# A minibinder at the strand edge of leucyl/phenylalanyl-tRNA--protein transferase

The starting design, a 94-residue minibinder, lay against the leucyl/phenylalanyl-tRNA--protein transferase of Allorhizobium ampelinum, with its fifth strand paired to a strand of the target.

Target sequence: MGRRSSKDRSITPDILLRAYSIGLFPMAESSDDPELFWVEPDLRGIIPLDSFHYSKSLAKIIRQKPFDIRFDTAFAAVLDKCAEPAPDRPSTWINQTIRDLYTALFQMGHAHSVEAFEGDELVGGLYGVSLGAAFFGESMFSRRSNASKICLVHLVERLRAQGFVLLDTQFTTEHLKTFGAIDVAKDEYSKMLEEAVTMANVPFLLPEEISP

Starting binder sequence: MDSITLRDPERGLTVRVERRSATLPDRSGREHPVLAAIDLDHEGYPPFVVALSSDPDGEPLSDEELRALAERFLEELGPRVYDPDYPDKLRRGF

In silico complex, binder last:
């Protein structure tokens, strides 16, 4: 007979998606802690897709095409970079359990990345989770000026083009507020979430980006 | 009262809510107050622990709020985590 252990009862990717559908998102207390906990915030951060905006100076930089922007070509590398400590993020909530779950979501078509490349070098990116017409932005990193900002602009353009209706950021930051992020009360967020997750799953990739 | 436990034996669910006065970092490393921890246990499934976070100015939960939180997770949110048909059931609620 097989042995029972605490690891025989693991959170599955399916339970993770159901938790997102009711407004919970996962975290770890530290990168060394294998266990997860879930968060329900009183105020929820979103970026309204219809009011997303950015500065004229950033728009000028984007028109110069400083980076090659790709989608879903380097998900594991983006996840690894987001898990590294940074000057403005000295601790991380991303442990190995979270990395394994998001990797599984990517393989299922429920997690995605936006990547900024300078030649072959990954210099910025973000990743998130999709369910129905909702996109949950999880984390981003930047190793060049504006790289994560440009990834965010491309994310929003993609989400609008494909028919997403909700971009969730869990919490706002002052940085995200410069792009139009707002805090919404839990009850209002629940209505937005319910509408978005009960829609048919919106594809993230364009047809030409899907490889055989 | 610092904690409350409610059970639904028909669904095999147990919810325990405990008052907390702690913080936890968000995904950018910024600290947020945690007002409660919710332990959701379903027979045959892994434990599911939820932190209820708030804005920095949030007040501690009253005993009535702790009970309401436990009831919400027992009767509404917990079943949704363990119901594989949950998104379809929401659509029928429209």
């Amino acid at each position: 007979m097989g042995r029972r252990s605490s690891k025989d009862r693991s959170i599955t990717p399916d339970i993770l998606l159901r938790a997102y559908s009711i407004g919970l998102f996962p975290m770890a207390e530290s990168s060394d802690d294998p266990e997860l906990f879930w968060v329900e915030p009183d105020l929820r951060g979103i970026i309204p897709l219809d009011s997303f905006h950015y500065s004229k100076s950033l728009a000028k930089i984007i028109r110069q095409k400083p980076f090659d922007i790709r989608f879903d070509t380097a998900f594991a590398a983006v996840l690894d970079k987001c898990a590294e400590p940074a000057p403005d993020r000295p601790s991380t909530w991303i442990n190995q359990t979270i990395r394994d779950l998001y990797t599984a979501l990517f393989q299922m078509g429920h997690a995605h990345s936006v990547e900024a490349f300078e030649g072959d070098e990954l210099v910025g990116g973000l990743y998130g989770v999709s369910l129905g017409a909702a996109f949950f932005g999880e984390s981003m990193f930047s190793r060049r000026s504006n790289a994560s900002k440009i990834c965010l602009v491309h994310l929003v353009e993609r989400l609008r083009a494909q028919g997403f209706v909700l971009l969730d950021t869990q919490f706002t930051t002052e940085h995200l507020k410069t792009f139009g992020a707002i805090d919404v009360a839990k009850d209002e967020y629940s209505k937005m979430l319910e509408e978005a997750v009960t829609m048919a799953n919106v594809p993230f990739l364009l047809p030409e980006e899907i490889s055989p | 009262m610092d904690s409350i436990t409610l059970r639904d034996p028909e669904r095999g669910l147990t919810v325990r809510v405990e008052r907390r006065s702690a913080t936890l970092p968000d995904r950018s490393g910024r600290e947020h107050p945690v007002l409660a921890a919710i332990d959701l246990d379903h027979e045959g499934y892994p434990p599911f622990v939820v932190a209820l976070s708030s804005d920095p100015d949030g007040e501690p939960l009253s005993d009535e709020e702790l009970r309401a939180l436990a009831e919400r997770f027992l009767e509404e949110l917990g079943p949704r985590v363990y119901d594989p048909d949950y998104p379809d059931k929401l659509r029928r609620g429209f």

Binder residues Val49, Ala51 and Ser53 made the pairing through backbone hydrogen bonds with target Trp38, Glu40 and Asp42. The binder's first helix rested on target Ile22, its second reached target Thr198, and its loop residue Arg27 formed a salt bridge with target Glu138. All structures and binding effects described here were predicted, not measured.

## 1. L77D/P87L

L77D/P87L was computed to be strongly favorable against the starting design and became the running best. Pro87, in the binder's second helix, had made no lasting contact, whereas leucine lay against target Leu17, Arg18 and Leu131. In the first helix, Asp77 still touched target Ile22 but brought a like charge near target Glu40. The new nonpolar contact at position 87 is the likelier source of the gain, although neither mutation was tested alone.

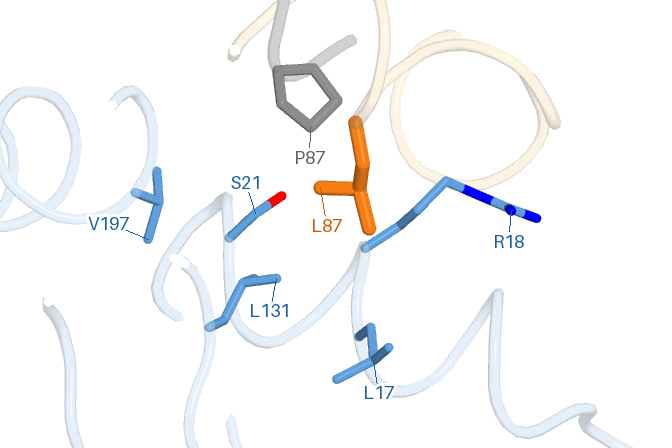
P87L, with the old side chain in gray, the new one in orange, and target Leu17, Arg18, Ser21, Leu131 and Val197 in blue. These views use one predicted model apiece and draw its polar contacts as dashes; the text counts only contacts that most of the models share.

## 2. A51P

The computed effect of A51P was strongly unfavorable, and it was dropped. Ala51, in the pairing strand, had made backbone hydrogen bonds with target Trp38 and Glu40; with proline there, the binder could not be placed reliably. Proline lacks an amide hydrogen and constrains the backbone, so it probably distorted the strand edge as well as removing a donor.

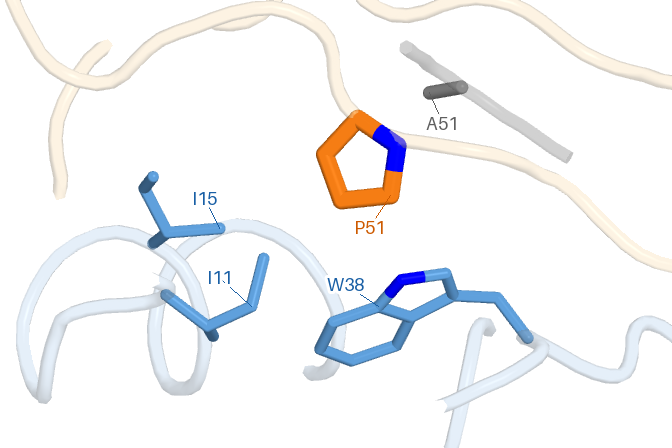
A51P, with the old binder laid onto the new pose, and target Ile11, Ile15 and Trp38.

## 3. R80M/D83E

Together, R80M/D83E were computed to be highly unfavorable. Met80, in the first helix, touched target Ile22 as arginine had, and loop residue 83 kept its backbone hydrogen bond to target Arg18. Elsewhere, binder Tyr45 left target Ile15 and binder Val81 left target Ile22. The contacts at the mutated sites do not explain so large a penalty, and the running best stood.

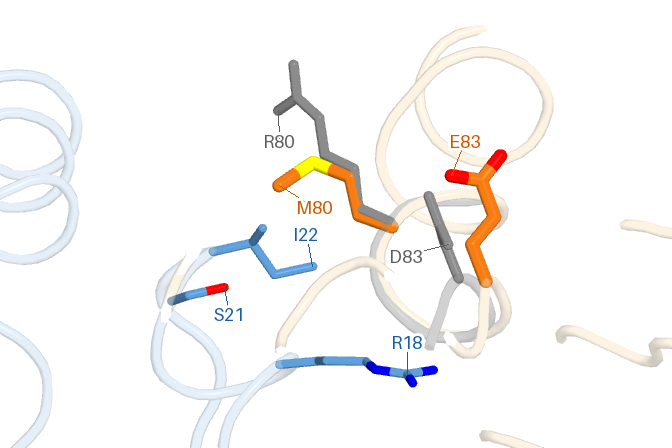
R80M/D83E beside target Arg18, Ser21 and Ile22.

## 4. A51V

A51V was computed to be about neutral and was not kept. The binder shifted, and Val51 only grazed target Glu40 and Asp42, without the backbone hydrogen bonds that alanine had made. Loss of those bonds alone therefore seems insufficient to explain the proline result.

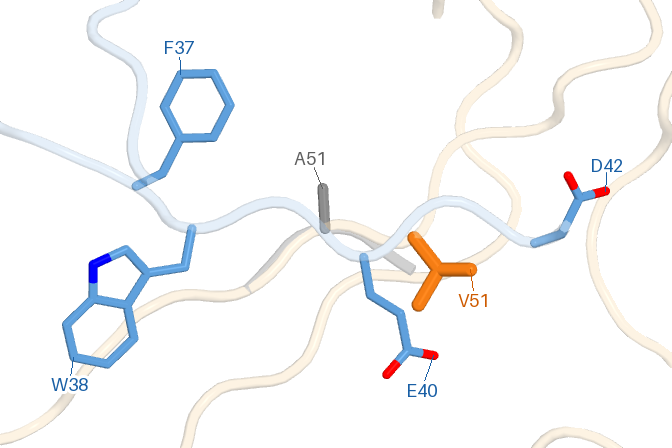
A51V with target Phe37, Trp38, Glu40 and Asp42.

## 5. F48V

F48V came out as probably unfavorable in the computation and was set aside. On the pairing strand, Phe48 had covered target Ile15, Leu24 and Trp38, of which valine reached only Trp38. Reduced coverage of this nonpolar patch may have mattered, but an uncertain result is weak evidence that the ring was needed.

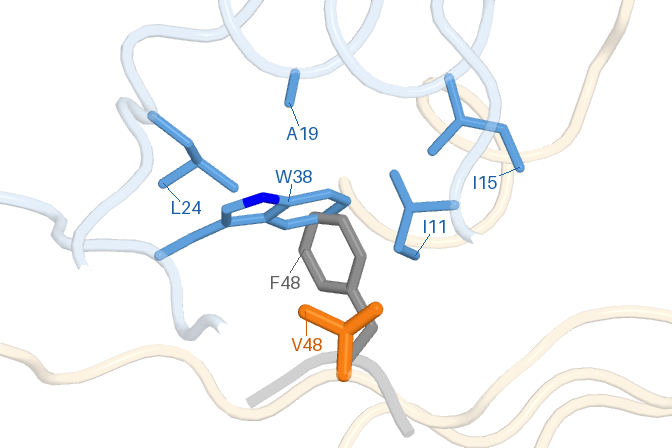
F48V among target Ile11, Ile15, Ala19, Leu24 and Trp38.

## 6. A51K

A51K, computed to be favorable, joined the running best. Lysine preserved alanine's backbone hydrogen bonds with target Trp38 and Glu40, lay along target Phe37 and formed a salt bridge with target Glu29. Its build plausibly suited the site, with a hydrocarbon stem to cover the ring and a positive tip to meet the carboxylate.

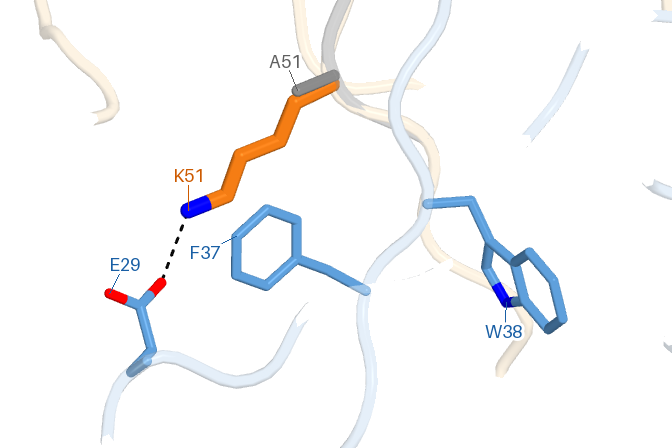
A51K with target Glu29, Phe37 and Trp38.

## 7. L90A

The truncation L90A was computed to be unfavorable, so leucine stayed. In the second helix, Leu90 had only brushed target Glu194, Val197 and Thr198, and alanine retained just a light touch on Thr198. Binder Arg27 also lost its packing and hydrogen bond with target Glu138. With so little direct contact at stake, leucine may have helped mainly by positioning its helix.

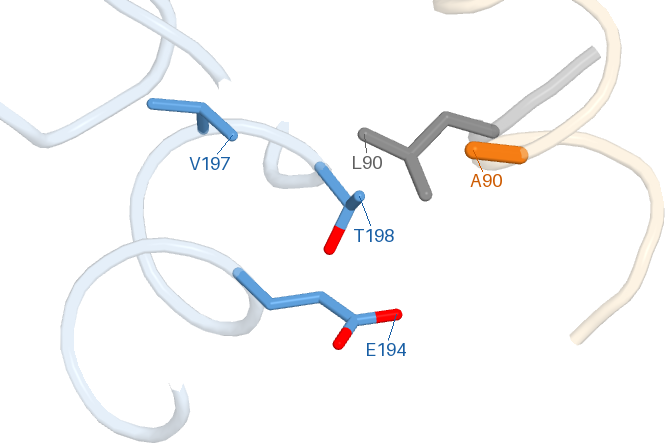
L90A opposite target Glu194, Val197 and Thr198.

## 8. F48L/R91D

For F48L/R91D the computed result was unfavorable, and neither mutation was kept. Leu48 held target Trp38 but lost target Leu24. Arg91, in the second helix, had rested on target Thr198 and hydrogen-bonded to target Asn201 and the backbone of Val197 and Met199; aspartate merely skimmed target Ala200. A short carboxylate cannot donate hydrogen bonds to backbone carbonyls, a plausible cost, though its share was not isolated.

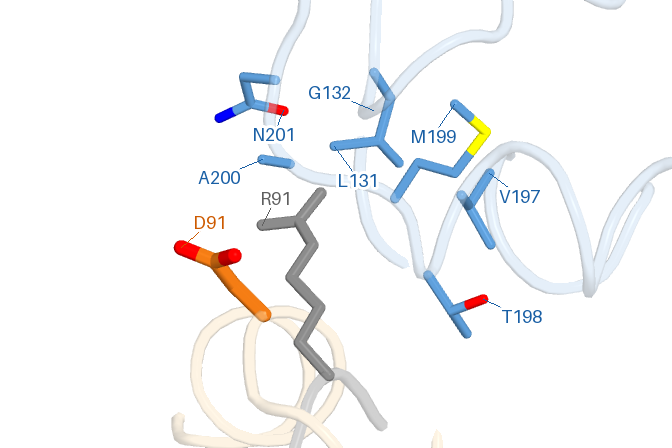
R91D with target residues including Val197, Thr198, Met199, Ala200 and Asn201.

## 9. V81I

V81I was computed to be slightly favorable and was carried forward. Like valine, isoleucine in the first helix touched target Ile22 and hydrogen-bonded through its backbone to target Arg18. Binder Leu87 also regained contact with target Leu17. The extra methylene may have tightened an existing nonpolar fit, consistent with a small effect.

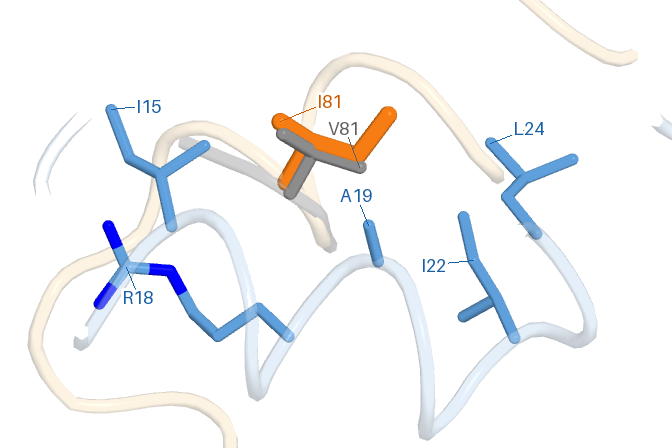
V81I among target Ile15, Arg18, Ala19, Ile22 and Leu24.

## 10. D41K/D77W

The variant D41K/D77W was computed to be unfavorable and was discarded. Position 41, in the fourth strand, had no persistent target contact with either side chain. Trp77 removed the like-charge pairing of Asp77 and spread over target Ile22, Leu24 and Glu40, while binder Leu87 lost target Leu17. Broader contact at one site did not ensure improvement, and either the bulky ring or the charge reversal could have been responsible.

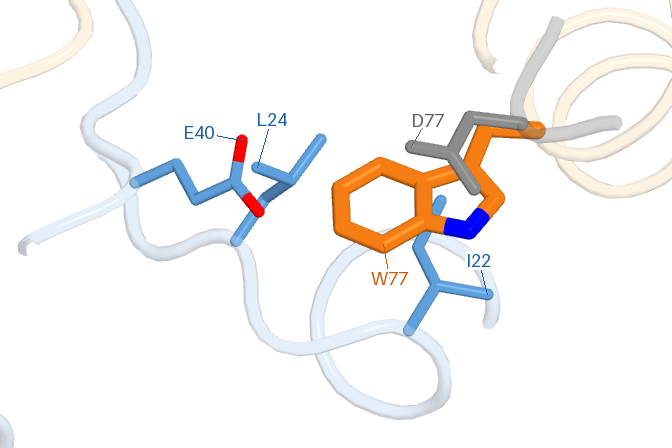
D77W against target Ile22, Leu24 and Glu40.

## 11. Y45E/K51N

A strongly unfavorable effect was computed for Y45E/K51N, leaving the running best unchanged. Loop residue 45 exchanged packing on target Ile15 for a backbone hydrogen bond to target Arg9. Asn51 kept the strand pairing and the contact with target Phe37 but lost the salt bridge to target Glu29. Both losses may have contributed.

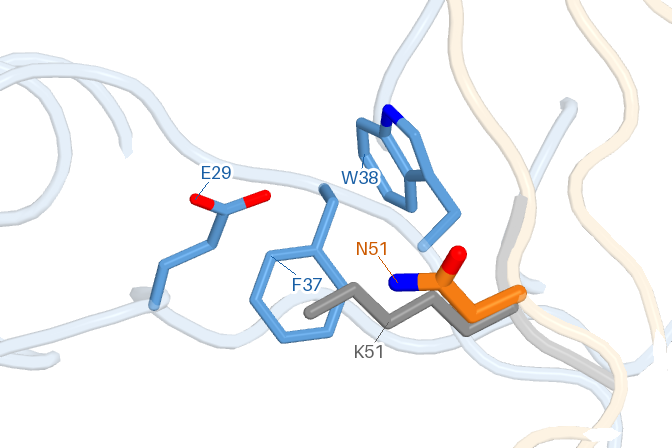
K51N with target Glu29, Phe37 and Trp38.

## 12. L52Y

L52Y made essentially no computed difference and was not adopted. Tyrosine on the pairing strand leaned on target Glu40 just as leucine had. The larger ring and its hydroxyl apparently found no additional partner.

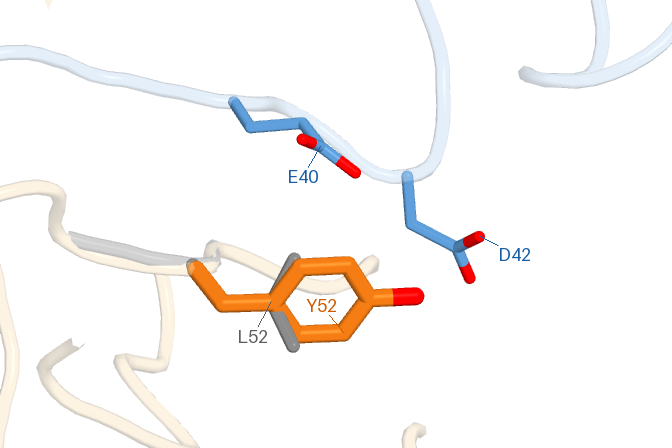
L52Y beside target Glu40 and Asp42.

## 13. F48T

F48T was computed to be roughly neutral, and phenylalanine was retained. Threonine gave up target Ile15, Leu24 and Trp38 and touched target Ile11 instead, while the binder's own Leu24 gained target Met27 and Phe37. Those gains may have compensated. The ring was evidently dispensable here, and the contacts do not clearly explain why valine seemed less well tolerated.

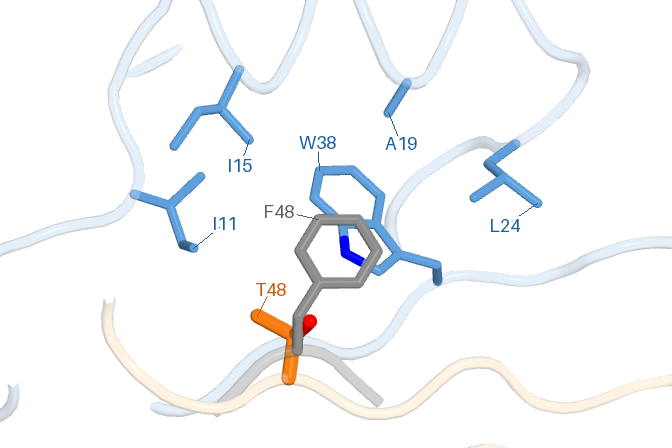
F48T among target Ile11, Ile15, Ala19, Leu24 and Trp38.

## 14. E43D

With E43D, computed binding stayed about level, and the mutation was left out. Glu43, in a binder loop, had no stable partner, and aspartate only grazed target Arg4 and Arg9. Shortening a peripheral side chain while keeping its charge presumably changed little.

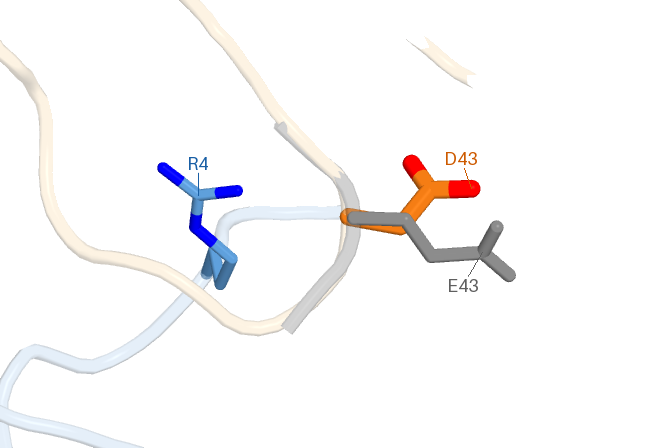
E43D near target Arg4.

## 15. R72M

R72M was computed to be unfavorable and was rejected. Arg72, in the first helix, had formed a salt bridge with target Glu40 while lying near target Lys186; methionine made no lasting contact. The attraction to the carboxylate thus appeared to outweigh any repulsion from the lysine.

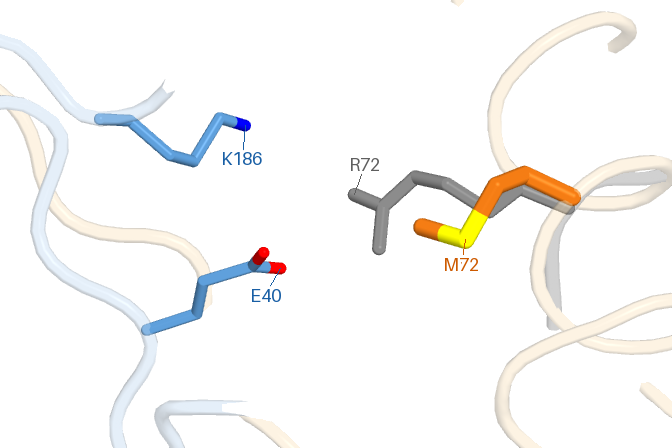
R72M with target Glu40 and Lys186.

## 16. R80Y

The computed outcome of R80Y was unfavorable, so arginine remained. Tyrosine kept the contact with target Ile22, added packing on target Arg18, and made hydrogen bonds to target Arg18 and Ser21. However, binder Asp83 lost its backbone bond to that arginine, and binder Leu87 lost target Leu17 and Arg18. The local gains seem to have displaced more useful neighboring contacts.

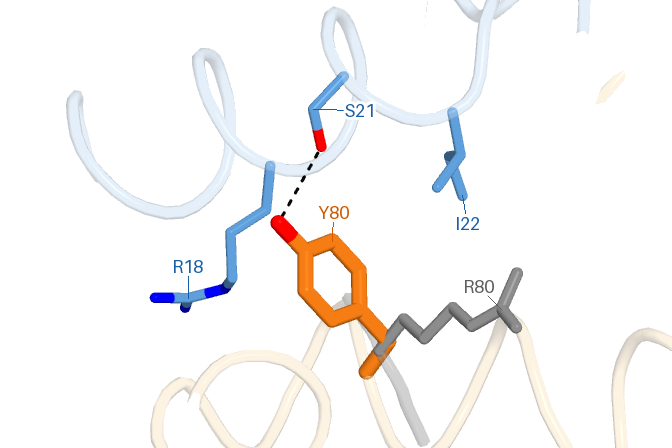
R80Y beside target Arg18, Ser21 and Ile22.

## 17. Y45R/F73Y

Y45R/F73Y was computed to be slightly unfavorable and went no further. Arg45 lost tyrosine's packing on target Ile15 and made a backbone hydrogen bond to target Arg9. In the first helix, Phe73 had scarcely reached target Leu24 and Glu40, whereas Tyr73 hydrogen-bonded to the latter. That bond may have partly offset the lost packing, but the effects could not be separated.

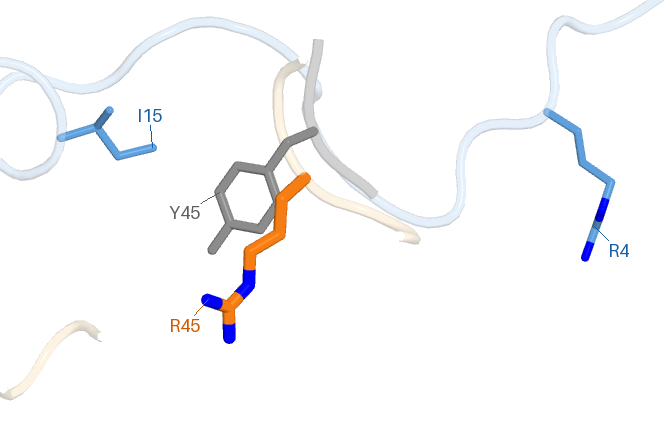
Y45R with target Arg4 and Ile15.

## 18. G44Q

An unfavorable change was computed for G44Q, and glycine was kept. Loop residue Gly44 had lightly touched target Lys7 and Arg9. Glutamine found no steady partner, and the adjacent binder Tyr45 lost target Ile15. Glycine permits backbone angles that other residues resist, so the mutation may have reshaped the loop.

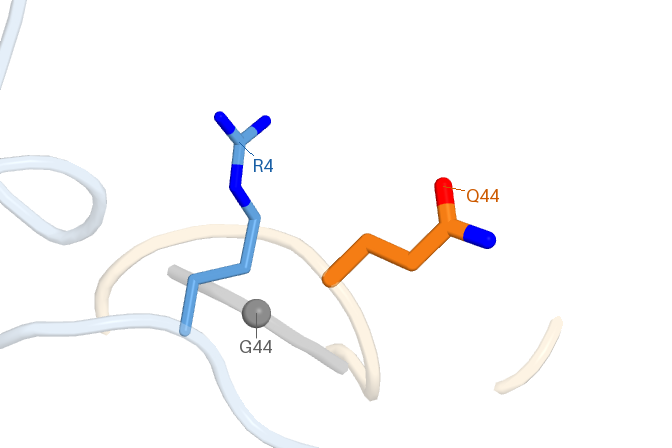
G44Q near target Arg4.

## 19. D41S

D41S was computed to be close to neutral and was not taken up. Neither aspartate nor serine at this fourth-strand position held a steady target contact, suggesting that the charge contributed little in the running best.

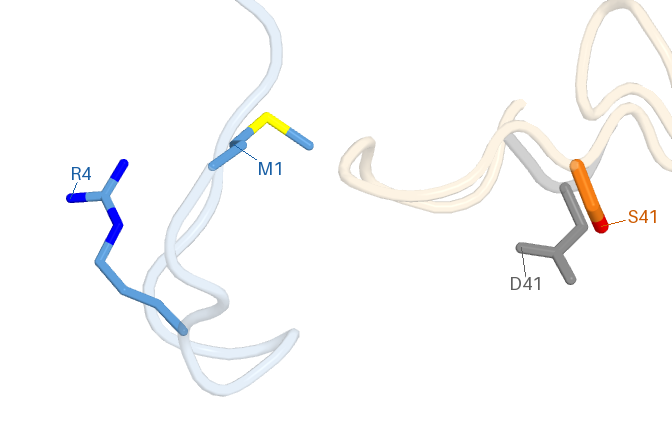
D41S with target Met1 and Arg4.

## The final design and what the target wants

The overall best was variant 9, carrying A51K/L77D/V81I/P87L. It was computed to be far more favorable than the start, with a confidently predicted interface.

Final binder sequence: MDSITLRDPERGLTVRVERRSATLPDRSGREHPVLAAIDLDHEGYPPFVVKLSSDPDGEPLSDEELRALAERFLEEDGPRIYDPDYLDKLRRGF

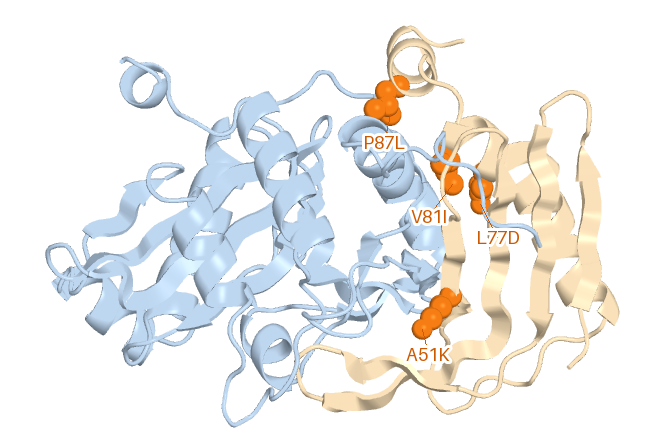
The whole final complex, with the target in pale blue, the binder in pale orange and the side chains that differ from the start as orange spheres.

The predictions favor a binder whose strand at positions 49 to 53 pairs with target Trp38, Glu40 and Asp42. Around this pairing they favor long, positive side chains: Lys51 for target Glu29 and Phe37, Arg72 for target Glu40 and, less certainly, Arg91 for the target backbone at Val197 and Met199.

They also favor aliphatic residues facing the target's helices, with Ile81 on target Ile22, Leu90 near target Thr198, and Leu87 on target Leu17, Arg18 and Leu131, although Leu87 was introduced only together with Asp77. Gly44 and Arg80 appear worth preserving in the binder, as does Tyr45 on target Ile15, judging from double mutations alone. Binder positions 41, 43 and 52 each tolerated a substitution, and at position 48 nothing tried surpassed phenylalanine, though threonine roughly matched it.

The predictions argue against proline in the pairing strand, against removing the salt bridges, and against bulky rings on the first helix that gain contacts while loosening those of binder Leu87.